# Changes to a minibinder against bacterial 3-oxoacyl-ACP reductase

Target, 3-oxoacyl-ACP reductase: MIERRYGKIINISSQAGRYASELAGPYYAAAKAGQLGFTRQLALKLGPYGIYVNAITPGVIISGPRVEKMWLTSTEKDRQEMVSKIPLRRLGMAEEIANVVVFLASDESSYITGVTIDVNGGRFMS

Starting binder: PKVVLIDGMPEDLELFEEIVDHVREQFKERKEEDGEDVDVYVVDYEDDDDEEVLKKIKKKLEAN

Predicted structure:
């Protein structure tokens, strides 16, 4: 009789772990890139126990008082410049990241482990 | 089922908290709809080496 162990582990990384950006310092970028390698290795080790390990790399998300204040006090020109490099032409919302987390935590993703999912409105494509 | 969310960078604190809140809210709604109880745990990755993070994860997955 085999009793299955299962669990869902989701690392919240950043697009800073995917490519160099003037907005991220080297320590932050290294940590975020390290989470992606950690995700792959942990998925390999834990897969036989039915434990899934995945990562998400959010792009620019409106979240918290600091980012909301920056966004609200920006000029229309600054807002357009910020979103001009995003195919969807808008910033993401924390709920949109959470939707992907919930998918990865559900049975609907039962053959997905060890991956990194970019959730960035198309800002970076790998 | 158990879900572990990992982030520990201070730069992410506000975003991560919002993500966790939304995730917990969505699983709460699913519990009301189909009765499945999903435990959501948080683990910090800041400054810990990989072995310490792994120990924290194992603790969360084994706790009930």
């Amino acid at each position: 009789m085999i009793e299955r162990r299962y669990g869902k582990i989701i690392n919240i990384s950043s697009q800073a772990g995917r490519y160099a950006s003037e907005l991220a310092g080297p320590y932050y970028a290294a940590a975020k890139a390290g989470q992606l390698g950690f995700t792959r290795q942990l998925a390999l080790k834990l897969g036989p126990y039915g434990i899934y390990v995945n990562a998400i790399t959010p792009g620019v998300i409106i979240s918290g008082p600091r980012v909301e204040k920056m966004w609200l006090t920006s000029t229309e020109k600054d807002r357009q410049e910020m979103v001009s490099k995003i195919p969807l032409r808008r910033l993401g919302m924390a709920e949109e990241i959470a939707n992907v987390v919930v998918f990865l935590a559900s049975d609907e993703s039962s053959y997905i482990t060890g991956v990194t999912i970019d959730v960035n409105g198309g800002r970076f494509m790998s | 089922p158990k879900v572990v969310l990992i982030d520990g960078m201070p730069e992410d604190l506000e975003l991560f908290e919002e993500i966790v809140d939304h995730v917990r809210e969505q699983f709460k709604e699913r519990k009301e709809e189909d009765g499945e109880d999903v435990d959501v745990y948080v683990v910090d990755y800041e400054d810990d080496d990989d072995e310490e993070v792994l120990k924290k994860i194992k603790k969360k997955l084994e706790a009930n």

All structures and outcomes here were computed from models of the binding interface, and none was measured.

## E14D

Binder E14, in the first helix, lay against target loop residues G64 and P65. Shortening it to aspartate left predicted binding about level with the starting design, which remained the reference, the best design so far. D14 kept the contact with G64 but no longer reached P65, suggesting that the latter added little.

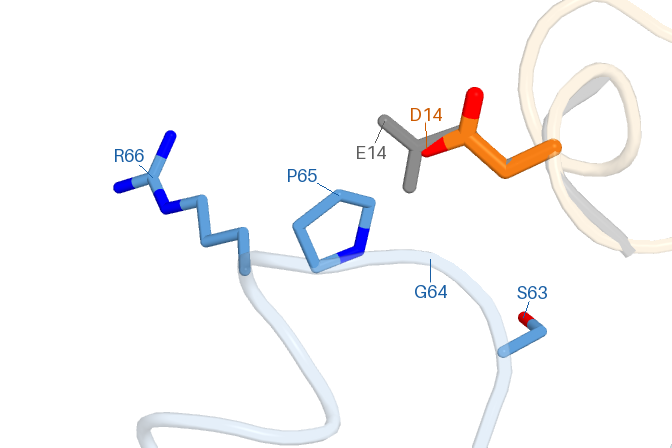
E14D near target G64 and P65, with the old side chain in gray, the new one in orange and target residues in blue. Here and below, any dashes link polar atoms that lie close in one sampled model; some don't hold up in repeat predictions, and the text doesn't count them.

## I19K

Binder I19, further along that helix, nestled against I97 and A98 of a target helix. The lysine mutant was predicted to bind far more weakly and was dropped. It could not be placed reliably on the target, probably because a charged group is costly to bury against such a nonpolar surface.

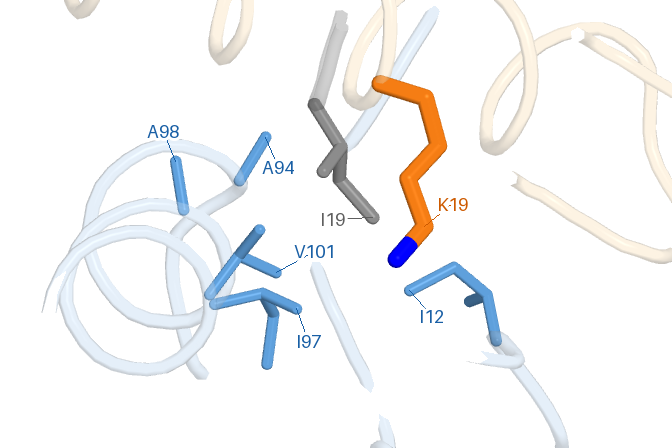
I19K laid onto the reference pose, with target I12, I97, A98 and V101.

## Q26K

Binder Q26, also in the first helix, hydrogen-bonded to target N99 and touched V102. Lysine made no clear difference to predicted binding, and the reference stood. K26 preserved both interactions and added packing and a salt bridge with target E95. An exposed ion pair may barely repay the water it displaces.

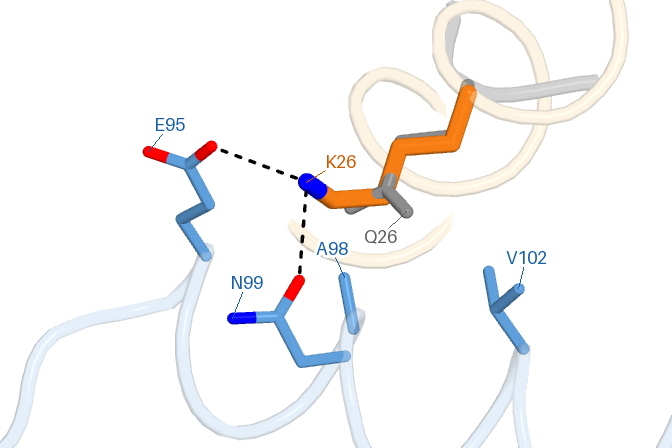
Q26K beside target E95, N99 and V102.

## I57E

In the binder's second helix, I57 rested on target I9 and F38. With glutamate there, the binder was predicted to bind more weakly, so isoleucine stayed. E57 made no lasting contact with the target. Binder V4 picked up I9, but binder Y45 lost Q35 and F38, and binder D50 also lost F38. Replacing a hydrophobic side chain with a charge apparently loosened this whole side of the interface.

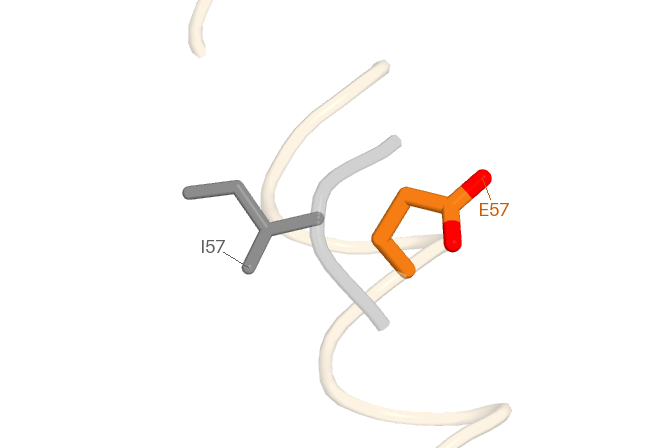
I57E, with the old binder laid onto the new pose and no target residue near enough to draw.

## I6V

Binder I6 sat in the first strand, its backbone hydrogen-bonded to target I10 and I12 and its side chain against I9 and N11. The valine mutant was predicted to bind more tightly and became the reference.

V6 retained the backbone bonds and the N11 contact while giving up I9. Elsewhere, binder L54 met target L42, and binder E36 came near the like-charged target D107. Valine is a good strand former, and its smaller size may have let the second helix settle against the target, though the contacts alone did not establish why it helped.

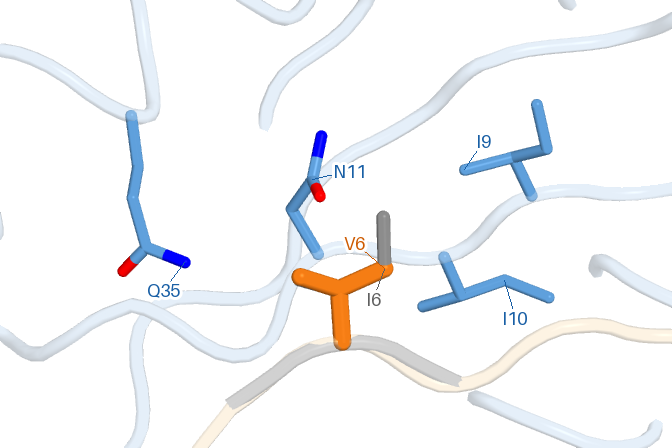
I6V among target I9, I10, N11 and Q35.

## Q26K in the V6 binder

In the new reference, binder Q26 still bonded to target N99 and leaned on V102. Predicted binding with lysine was again essentially unchanged, and glutamine was retained. K26 held those contacts and paired with target E95 as before. Binder L5 also touched target V101, and binder E14 formed a salt bridge with target R66, with no evident net benefit.

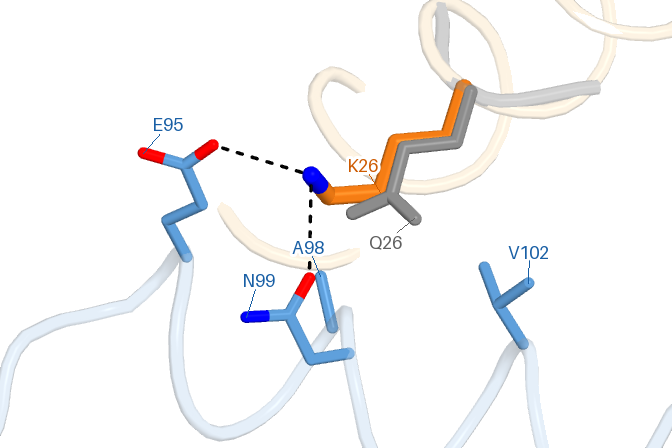
Q26K in the V6 binder, with target E95, N99 and V102.

## L5N

Binder L5, in the first strand, lay against I10 of the target's strand. Asparagine was predicted to weaken binding severely and was not kept. The model found no dependable bound arrangement. Asparagine is polar and a poor strand former, so it may have undermined both the hydrophobic packing and the backbone pairing around it.

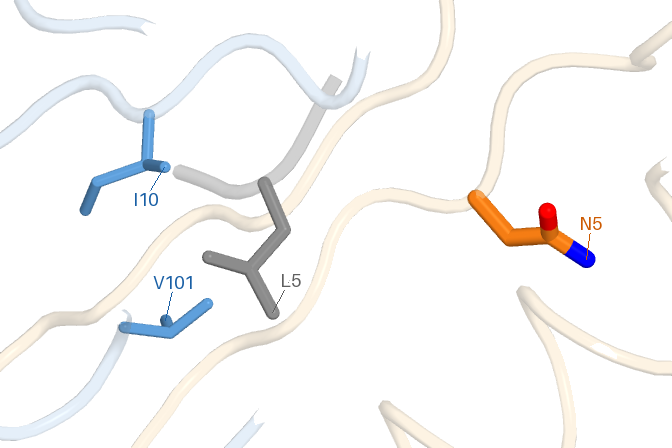
L5N laid onto the reference pose, with target I10 and V101.

## F27P

The ring of binder F27, in the first helix, covered target V102 and A105. The proline mutant was predicted to bind much more weakly, leaving the reference in place. Its position on the target was uncertain. Proline both removed a large nonpolar surface and eliminated a backbone NH used in helical hydrogen bonding, and either loss could have been responsible.

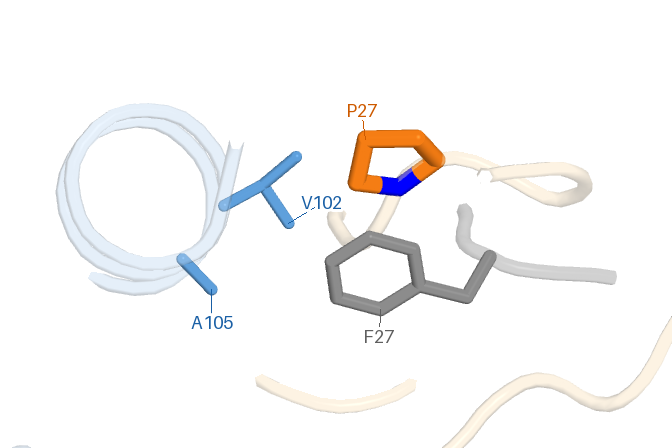
F27P laid onto the reference pose, with target V102 and A105.

## D12V

Early in the first helix, binder D12 packed against and hydrogen-bonded to target Y28, and formed a salt bridge with target K32. The valine mutant was predicted to bind about as tightly as the reference and was not adopted.

V12 had no persistent target contact. Binder D7 also lost target I12 and K32, and binder M9 lost Y28. However, the backbone of binder G8 gained hydrogen bonds to target I12 and K32, and binder L5 touched V101. The loop seemed to compensate by rearranging, which suggested that the original polar network was replaceable.

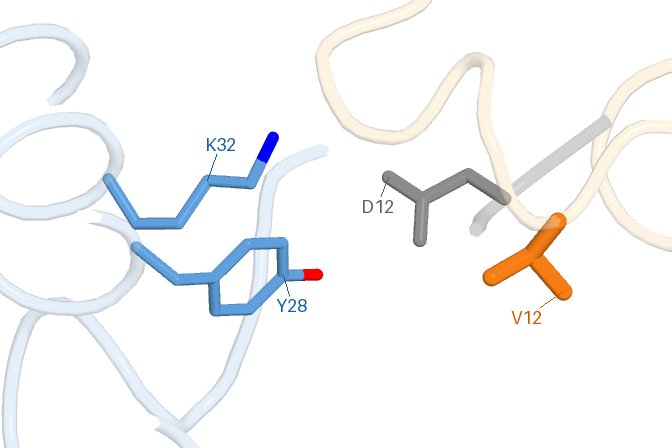
D12V next to target Y28 and K32.

## L54D

Binder L54, in the second helix, touched target L42. Aspartate gave weaker predicted binding, and leucine was retained. D54 lay against target F38 instead, while binder D50 lost its contact with that ring. Binder L5 gained target V101, but this did not make up the difference. A short, charged side chain was probably a poor partner for the nonpolar surface of F38 and L42.

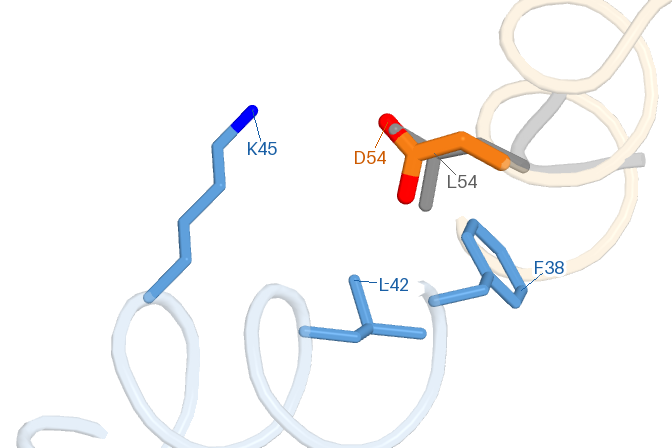
L54D with target F38, L42 and K45.

## E18N

Binder E18, in the first helix, touched target S63 and A94 and hydrogen-bonded to the backbone of G64. With asparagine, predicted binding stayed about the same, so the reference did not change. N18 kept A94 and bonded to the backbone of S63 instead, while binder E14 gained packing and a hydrogen bond with S63. This target loop appeared to accept more than one arrangement of polar partners.

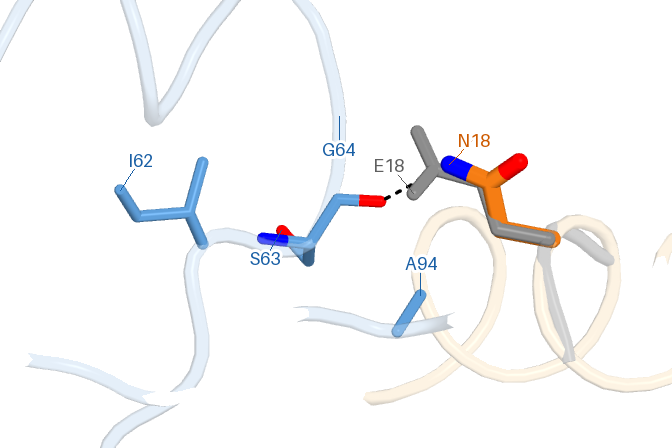
E18N near target S63, G64 and A94.

## V3P

Binder V3, near the start of the first strand, contacted target A105. The proline mutant was predicted to bind more weakly and was set aside. P3 still touched A105, and binder I19 gained target A94, but the backbone hydrogen bond between binder K2 and target K8 disappeared. Binder D7 also lost target I12 and K32. Proline's constrained backbone likely distorted the strand pairing even though its own contact survived.

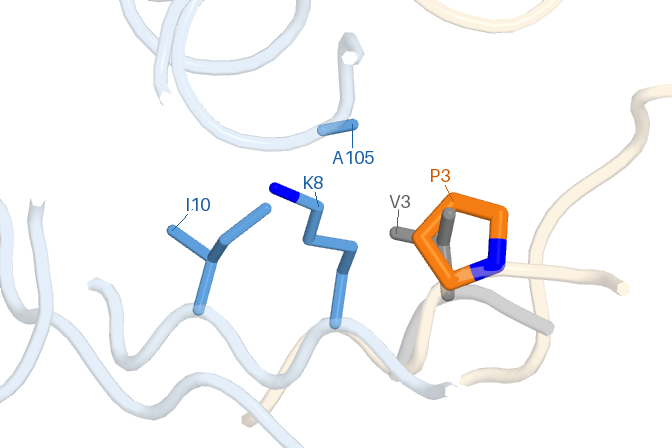
V3P with target K8, I10 and A105.

## L54M

Binder L54, the second-helix contact with target L42, was next changed to methionine. The mutant was predicted to bind about as well as the reference and was not carried forward. M54 kept L42 and extended to target L46, while binder M9 gained target Y27. Taken with L54D, this suggested that nonpolar character mattered more here than extra reach.

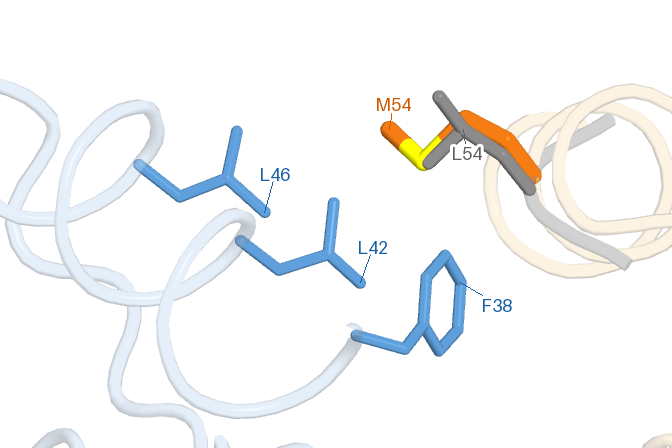
L54M with target F38, L42 and L46.

## H22N

Binder H22, midway along the first helix, lay across target A94, E95 and A98. Asparagine had little effect on predicted binding, and histidine stayed. The smaller N22 touched E95 and A98 but lost A94, so the ring's additional coverage seemed dispensable.

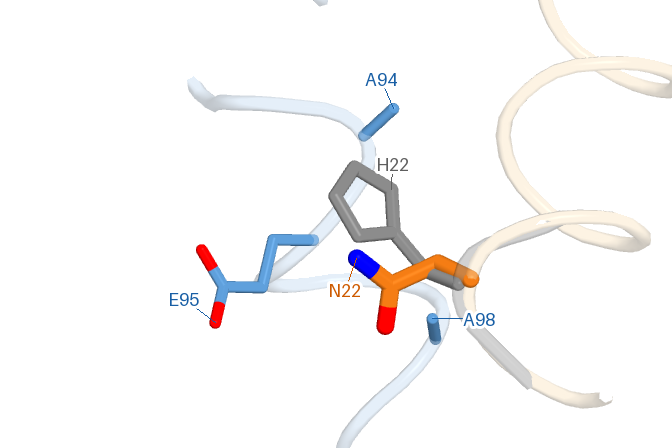
H22N against target A94, E95 and A98.

## D50W

Binder D50, in the second helix, sat against target F38. With tryptophan, the binder was predicted to bind more tightly, and I6V+D50W became the reference.

W50 spread across G34, Q35 and F38 of the target helix, and binder Y45 gained a contact with target A31. Glycine has no side chain, so G34 plausibly left room for the broad indole ring. The change also replaced a charge beside F38 with an aromatic surface, probably a better chemical match.

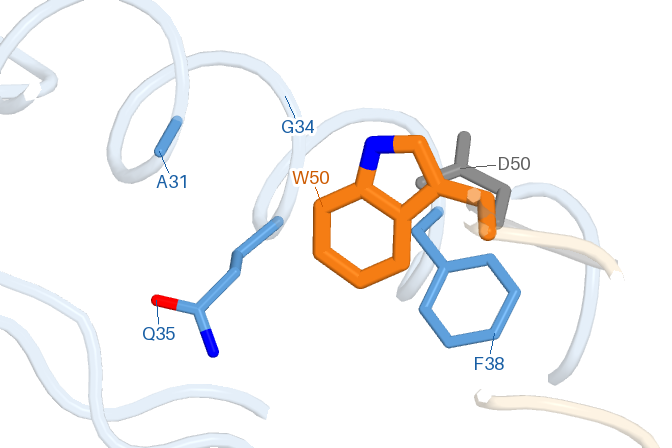
D50W with target A31, G34, Q35 and F38.

## Q26K in the V6, W50 binder

Binder Q26 had kept its hydrogen bond to target N99 and its contact with V102. Lysine once more left predicted binding much as it was, and was not adopted. K26 maintained both interactions and bridged to target E95, and binder E36 was no longer close to target D107. Even with that like-charge pair separated, the added salt bridge brought no clear advantage.

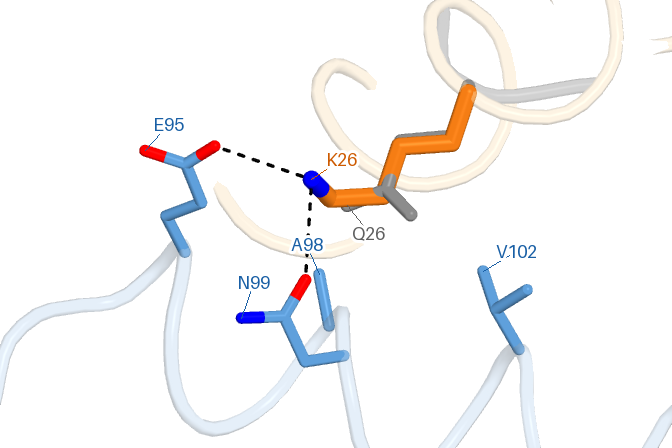
Q26K in the V6, W50 binder, with target E95, N99 and V102.

## G8S

Binder G8, in the loop between the first strand and helix, had no consistent contact with the target. The serine mutant was predicted to bind more weakly, so glycine remained.

S8 hydrogen-bonded to target K32 and Q35 and packed against Q35. Binder L5, M9 and E11 also gained contacts with target V101, K32 and R66, respectively. Meanwhile, binder D7 lost target I12, and binder Y45 lost A31. The contacts did not readily explain the outcome, but the turn may have relied on glycine's small size or backbone freedom.

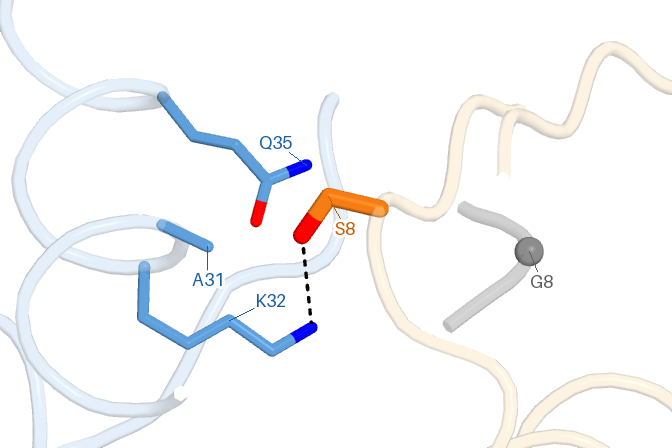
G8S, with the old binder laid onto the new pose, near target A31, K32 and Q35.

## The resulting design

The best design was I6V+D50W, which had a confidently modelled interface and was predicted to bind more tightly than the starting binder.

Final binder: PKVVLVDGMPEDLELFEEIVDHVREQFKERKEEDGEDVDVYVVDYEDDDWEEVLKKIKKKLEAN

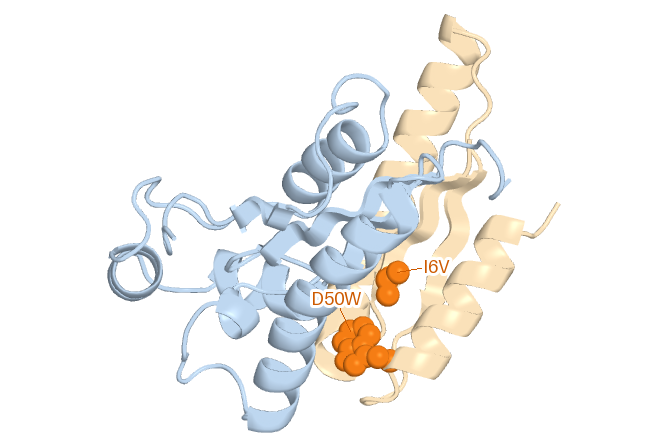
The final complex, with the target in pale blue, the binder in pale orange and the changed side chains V6 and W50 as orange spheres.

## What the predictions favored for this target

The predictions favored a binder strand paired through positions 2, 4 and 6 with the backbone of target K8, I10 and I12. Valine was preferred to isoleucine at binder position 6, leucine to asparagine at 5, and glycine to serine in the loop at 8.

On the first helix, they favored hydrophobic side chains: binder I19 against target I97 and A98, and binder F27 against V102 and A105. Binder L15, F16 and V23 also made nonpolar contacts but were never varied. On the second helix, they favored tryptophan at 50 over target G34, Q35 and F38, leucine or methionine at 54 against L42, and isoleucine at 57 against I9 and F38.

Binder positions 12, 14, 18, 22 and 26 tolerated the changes tried, and extra polar contacts were no guarantee of tighter predicted binding. The models argued against charges at 19, 54 and 57, a polar side chain at 5, and proline at 3 or 27. Overall, they favored an undistorted strand with well-fitted nonpolar side chains on the helices to either side.